User: An exposed isoleucine sits in a loop of my target, a flagellar protein from Bacillaceae. How does this minibinder meet it?

Target: MNKLGFQANPAHVLSQPKLPLRQKPIIQQGFQHHFQAAVSPTEKLTISKHAQMRMNERNIQIAPQTWGKIEGKANEAKKMGVTESLIITDNAALIISTKNNKVITVMDRDEASSQIFTNINGTIILD

Starting binder: LPLNIVFAYPVRGSDGRYYNVYVRVRDGRVQFLTARPLPARRFARIERRARRALRRQGYSAEAIDELAREIRRALDRAQ

Folding the sequences together gives this model.
């Protein structure tokens, strides 16, 4: 009978860096590969320091549900070969690298009204 | 001239209202993306800024005038 990775028992944290083995199911290499974190089908976006600073300075707020839509659409665009996308929302415009899963910059409506966006190959409109 | 750009340009629609219109210009063709209402009092300033931005991209005044007409037509078709 295989020794199951029953519990990767993180048990005794106090003075031991590791549990003495001795009882846990030692998870074989293959069994360890059976553990998976729950994985969203949509990759998450990180917000660059620059973009976060601008959002704070300009008081740009994007609702959590809007972030969810942005992430879903960006993932679809990535599958179609988009590497950099402009996102237009009710109150903001964002530049996102779908290659790096990163929000590069955020601007309010006024600033966006005078920008020329080059080197983007996708555009996502959220209303 | 850039072959593929996205920008906003302000126009007056056939309904008499002002809009900031987002378009993609690719290979000389204008594609309408969306339009946002624009207060009339801001039109002249926004137009000057948009034209300046396009001039920095190498557009002549005449090319910008033609783009503006095409953008207004695209807005009117989308409404």
């Amino acid at each position: 009978m295989n020794k199951l990775g029953f519990q990767a028992n993180p048990a005794h944290v106090l003075s031991q860096p590791k549990l003495p083995l001795r009882q846990k199911p030692i998870i074989q290499q293959g069994f360890q590969h059976h553990f998976q974190a729950a994985v969203s089908p949509t990759e998450k976006l990180t917000i660059s320091k620059h973009a976060q600073m601008r959002m704070n300075e300009r008081n740009i707020q994007i609702a959590p549900q809007t972030w969810g839509k942005i992430e879903g659409k960006a993932n679809e665009a990535k599958k179609m070969g988009v590497t950099e996308s402009l996102i237009i929302t009710d109150n903001a415009a964002l530049i996102i690298s779908t290659k790096n899963n990163k929000v590069i910059t955020v601007m309010d409506r006024d600033e966006a009204s005078s920008q020329i966006f080059t080197n983007i190959n996708g555009t996502i409109i959220l209303d | 001239l850039p072959l593929n750009i996205v920008f906003a340009y302000p126009v007056r629609g056939s309904d008499g209202r002002y809009y900031n219109v987002y378009v993609r210009v690719r290979d000389g063709r204008v594609q309408f993306l969306t339009a946002r209402p624009l207060p009339a009092r801001r039109f002249a300033r926004i137009e000057r800024r948009a034209r300046r931005a396009l001039r920095r991209q190498g557009y002549s005044a005449e090319a910008i005038d033609e783009l503006a007409r095409e953008i207004r037509r695209a807005l009117d078709r989308a409404q």

Model: That is target Ile116, surrounded by binder Ile5 and Phe7 from the first strand and Ala53, Leu54 and Gln57 from the helix. Beside it, binder Val6 forms a backbone hydrogen bond with target Phe117. All structures and binding effects here are computed, not measured. Each variant is compared with the parent sequence, the best design up to that point.

User: What does Ala50 to Ile do in the binder's helix?

Model: Predicted binding is much stronger. Alanine makes no steady contact, whereas isoleucine reaches target Ser114, probably filling space beside it. Binder Arg24 also gains a hydrogen bond to the target's Ile120 backbone. Ile50 joins the parent sequence.

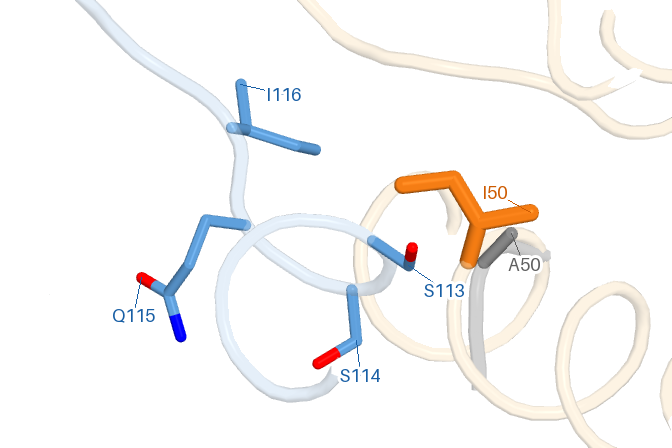
Ala50 to Ile near target Ser114 and Ile116, with the old side chain gray, the new one orange and target residues blue. Here and below, any dashes link polar atoms that lie close in one sampled model; the text counts only contacts that most of the models share.

User: And Ala8 to Phe, in the first strand?

Model: This variant ranks far worse and is dropped. Alanine only grazes target Ser113, while the ring meets Ile88, Ala112 and Ser113. However, binder Val6 loses its packing with target Phe117, and binder Leu33 loses target Thr123, suggesting that the ring fits at its neighbors' expense.

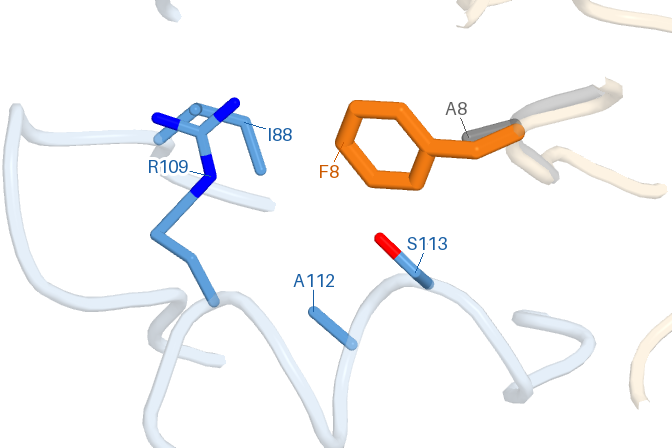
Ala8 to Phe with target Ile88, Arg109, Ala112 and Ser113.

User: What about Ile46 to Phe, in the helix?

Model: The substitution is predicted to boost binding, and it is kept. Isoleucine touches target Ser113; phenylalanine extends to Asp110 as well, perhaps covering more of the target's helix.

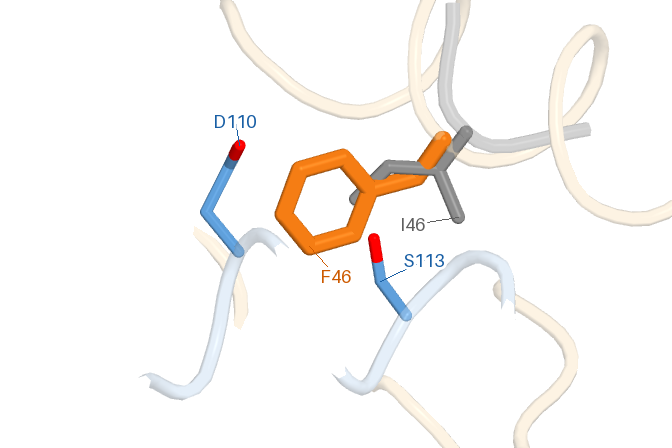
Ile46 to Phe beside target Asp110 and Ser113.

User: How does Ala8 to Arg fare?

Model: It is a far poorer predicted binder, so Ala8 stays. Arginine lies against target Ala112 and Ser113 and hydrogen-bonds to the Arg109 backbone. The cost of confining a positive charge near another arginine may outweigh these gains.

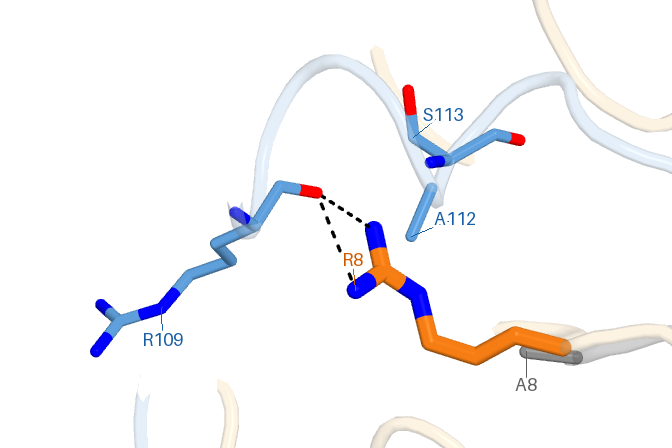
Ala8 to Arg with target Arg109, Ala112 and Ser113.

User: And Ile5 to Val, in the first strand?

Model: Predicted binding is essentially unchanged, and Ile5 remains. The shorter valine gives up target Thr118 but holds Ile116, so the Thr118 contact seems dispensable in this parent sequence.

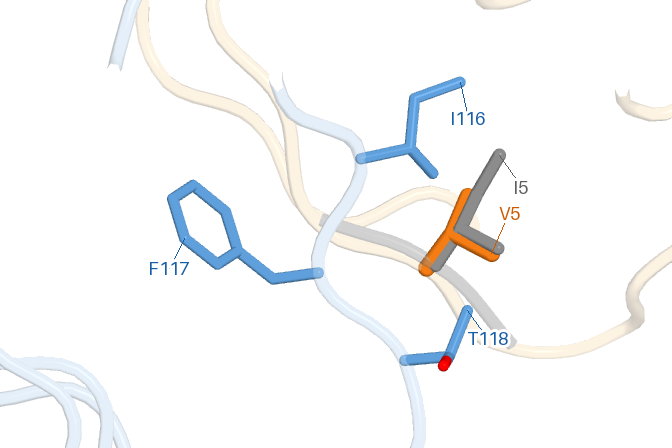
Ile5 to Val beside target Ile116, Phe117 and Thr118.

User: What happens with Phe46 to Asn?

Model: The variant ranks about the same, leaving Phe46 in place. Asparagine loses target Asp110 and only brushes Ser113. Extra coverage therefore cannot fully explain phenylalanine's earlier gain, and the contacts leave open why such different side chains do equally well.

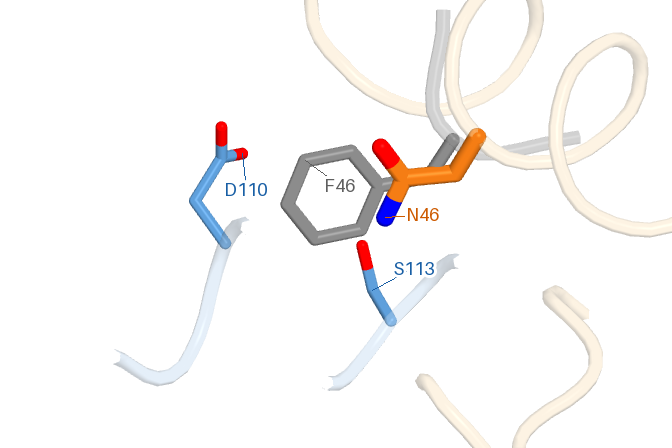
Phe46 to Asn near target Asp110 and Ser113.

User: What about Leu33 to Pro, in the third strand?

Model: It is far inferior by the score and is discarded. Leucine lightly touches target Thr123 and Ile125, but with proline the complex has no reliable predicted arrangement. Proline lacks a backbone NH and restricts the chain, so it probably distorts the strand.

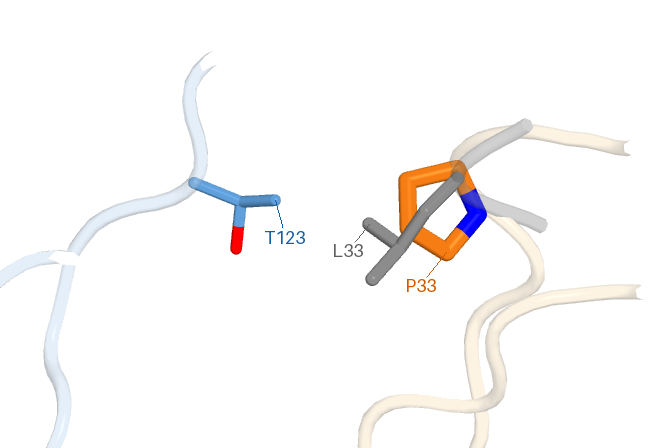
Leu33 to Pro near target Thr123, with the variant laid onto the earlier design's pose.

User: And Ala53 to Asp, in the helix?

Model: Predicted binding is much weaker, so alanine stays. Aspartate still touches target Ile116, but the binder shifts. Its Arg45 and Arg49 lose salt bridges to target Asp110, although Arg42 gains one, and its Ile50 leaves target Ser114. A carboxylate is probably costly to bury against isoleucine.

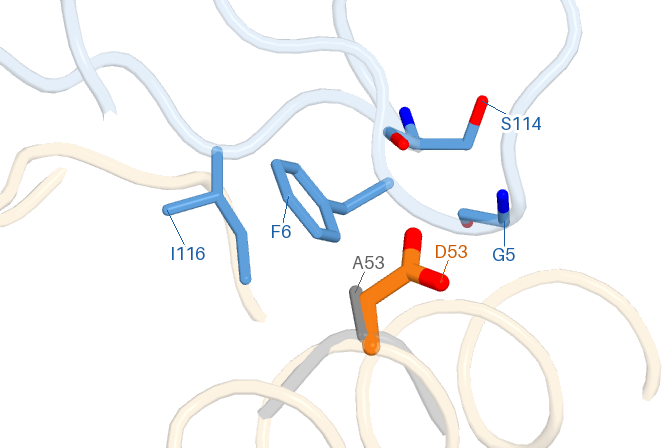
Ala53 to Asp with target Gly5, Phe6, Ser114 and Ile116, the old binder laid onto the new pose.

User: What does Tyr22 to Glu do, in the second strand?

Model: This variant ranks far worse and is set aside. Tyrosine rests against target Ile88, whereas glutamate leaves the binder's placement uncertain. Replacing a broad ring with a charge likely suits that hydrophobic surface poorly.

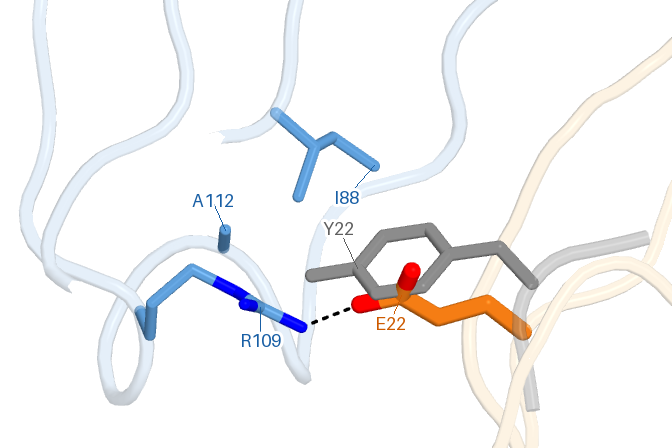
Tyr22 to Glu with target Ile88, Arg109 and Ala112.

User: How does Ala8 to Phe fare in the current parent sequence?

Model: This time it gives a better predicted binder and is carried forward. The ring meets target Ile88 and Ala112, while binder Tyr22 gains packing with target Ile125 and hydrogen bonds to Arg109 and Asp127. These apparently outweigh the losses, which include binder Val6's packing with target Phe117 and binder Phe46's with target Asp110.

Only Phe46 distinguishes this variant from the earlier Phe8 one, so the effect of position 8 depends on position 46.

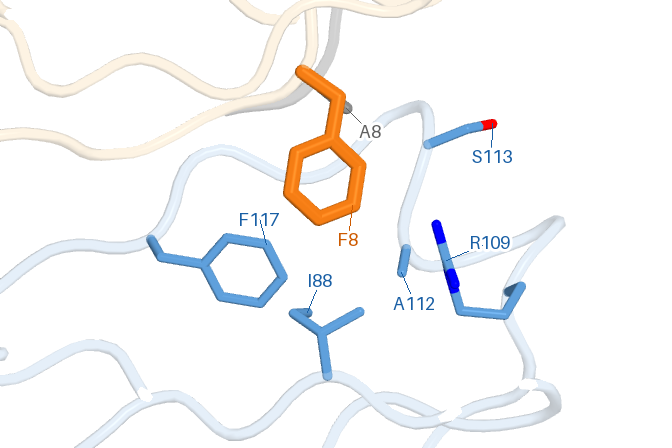
Ala8 to Phe with target Ile88, Arg109, Ala112, Ser113 and Phe117.

User: And Ala53 to Asp, with Phe8 present?

Model: It is again predicted to diminish binding greatly, and is rejected. Where alanine nestles against target Ile116, aspartate now yields no dependable model of the complex. Both results suggest that this spot needs to stay nonpolar.

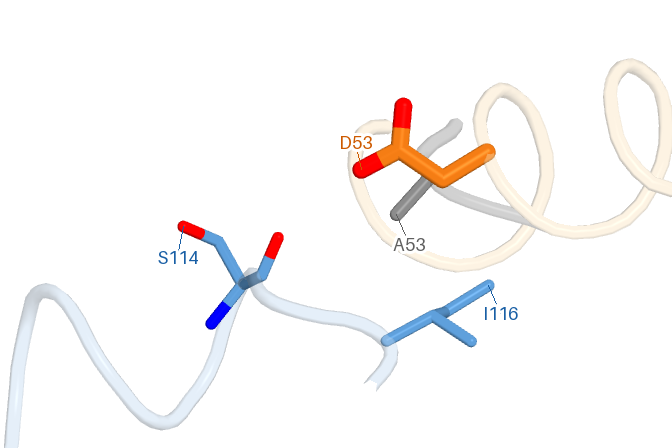
Ala53 to Asp near target Ser114 and Ile116.

User: What about Arg36 to Gln, in the third strand?

Model: Predicted binding is far weaker, so Arg36 is retained. Glutamine trades the salt bridge with target Asp127 for a hydrogen bond to Arg109, and binder Tyr22 loses its hydrogen bonds to both. The charge pair may organize this whole polar cluster.

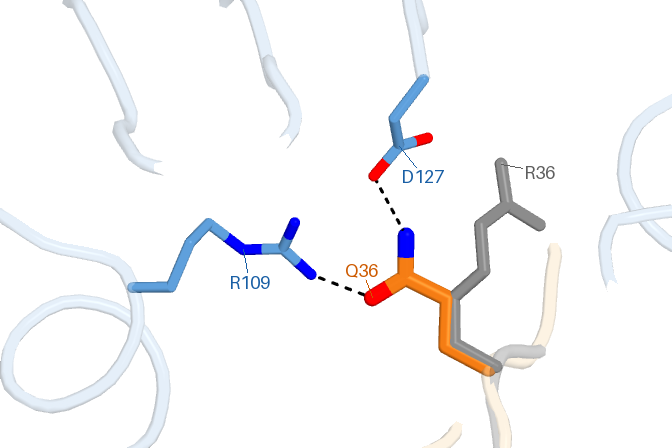
Arg36 to Gln with target Arg109 and Asp127, the old binder laid onto the new pose.

User: What does Ile5 to Val do in this parent sequence?

Model: It now ranks far worse and is not kept. Both side chains touch target Ile116, yet binder Tyr22 loses its hydrogen bonds to target Arg109 and Asp127. Since valine was neutral before Phe8 arrived, the ring may make the sheet's seating more sensitive to small changes.

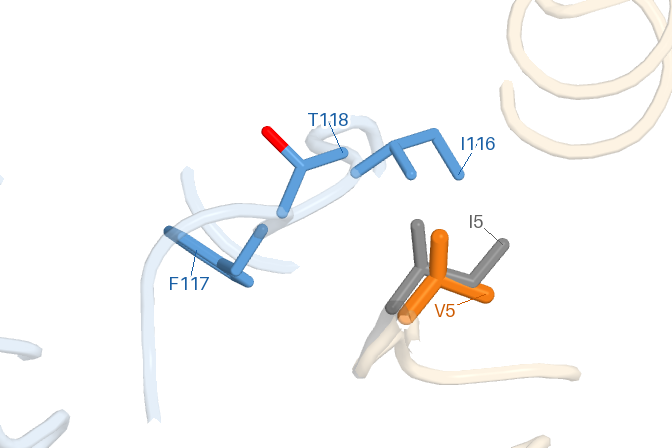
Ile5 to Val beside target Ile116, Phe117 and Thr118.

User: And Val6 to Thr, next along the strand?

Model: The variant is far inferior by the score, so Val6 stays. Threonine preserves the backbone bond to target Phe117 and the contact with Ile120, but brings a hydroxyl to a greasy surface, a likely penalty. Binder Tyr22 also loses target Asp127, and binder Arg36 comes close to the like-charged target Arg109.

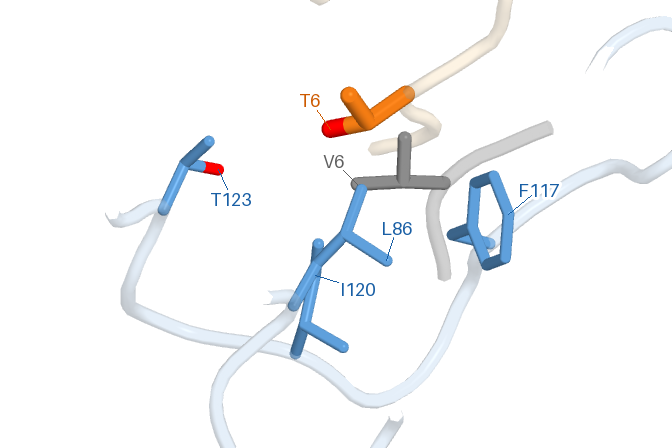
Val6 to Thr among target Leu86, Phe117, Ile120 and Thr123.

User: How about Val6 to Ile?

Model: Predicted binding is weaker, though by less than with threonine, and valine remains. The contacts with target Phe117 and Ile120 persist, but binder Arg24 loses its hydrogen bond to target Thr123. The added carbon may crowd a space that valine already fills.

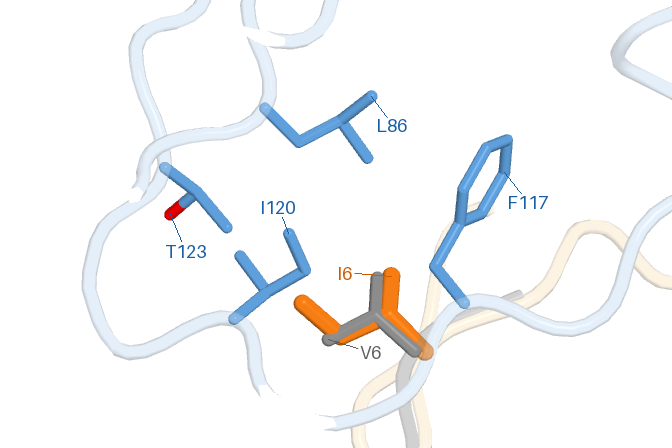
Val6 to Ile among target Leu86, Phe117, Ile120 and Thr123.

User: What happens with Ile5 to Leu?

Model: It makes a much poorer predicted binder and is dropped. Leucine still touches target Ile116, and binder Tyr22 merely loses its packing with target Asp127, which hardly explains so large a decline. Given the valine result, this parent sequence may need both isoleucine's size and its branching.

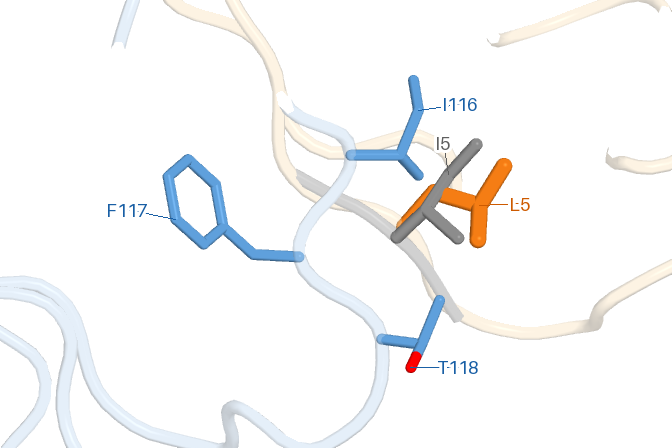
Ile5 to Leu beside target Ile116, Phe117 and Thr118.

User: And Leu33 to Phe?

Model: The substitution is predicted to diminish binding sharply, so Leu33 stays. Instead of skimming target Thr123 and Ile125, the ring meets target Ala11, and the binder moves. Its Arg24 and Arg49 lose hydrogen bonds to target Thr123 and Ser114, respectively. The ring may be too bulky for the original fit.

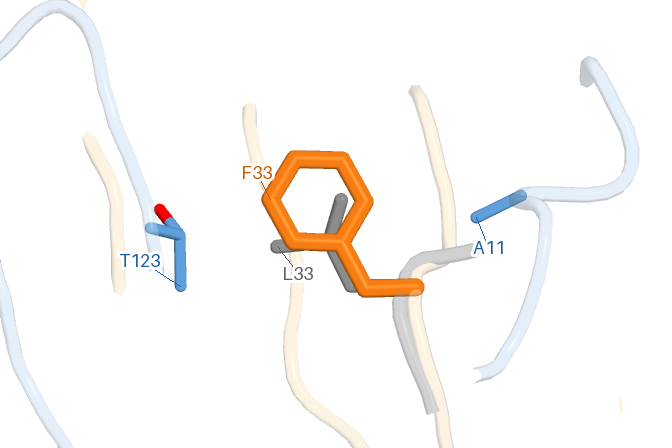
Leu33 to Phe with target Ala11 and Thr123, the old binder laid onto the new pose.

User: Which design comes out best, and what does this target want?

Model: The best combines Ala50 to Ile, Ile46 to Phe and Ala8 to Phe. It ranks far better than the start and has a confidently predicted interface.

Final binder: LPLNIVFFYPVRGSDGRYYNVYVRVRDGRVQFLTARPLPARRFARFERRIRRALRRQGYSAEAIDELAREIRRALDRAQ

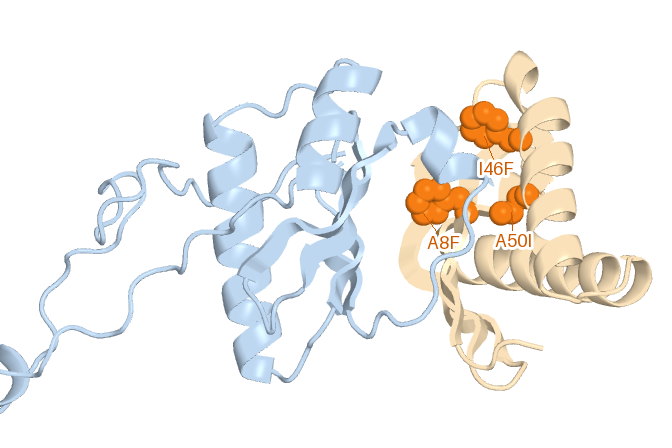
The final complex, with the target pale blue, the binder pale orange and side chains that differ from the start as orange spheres.

The predictions favor a largely nonpolar cradle for target Ile116, built from binder Ile5, Phe7, Ala53, Leu54 and Gln57, with Ile50 alongside against target Ser114. Binder Val6 pairs with the target's Phe117 backbone and offers Ile120 a compact hydrophobic side chain. Binder Phe8 suits target Ile88 and Ala112 with phenylalanine at position 46, but not with isoleucine there.

Around this core, they favor complementary polar groups: binder Tyr22 bonding to target Arg109 and Asp127, binder Arg36 pairing with Asp127, binder Arg45 and Arg49 with target Asp110, and binder Arg24 with target Thr123.

They disfavor acidic residues at binder positions 22 and 53, arginine at 8, glutamine at 36, and proline or phenylalanine at 33. With Phe8 present, even conservative substitutions at 5 and 6 weaken predicted binding, so a change is best judged again whenever the parent sequence changes.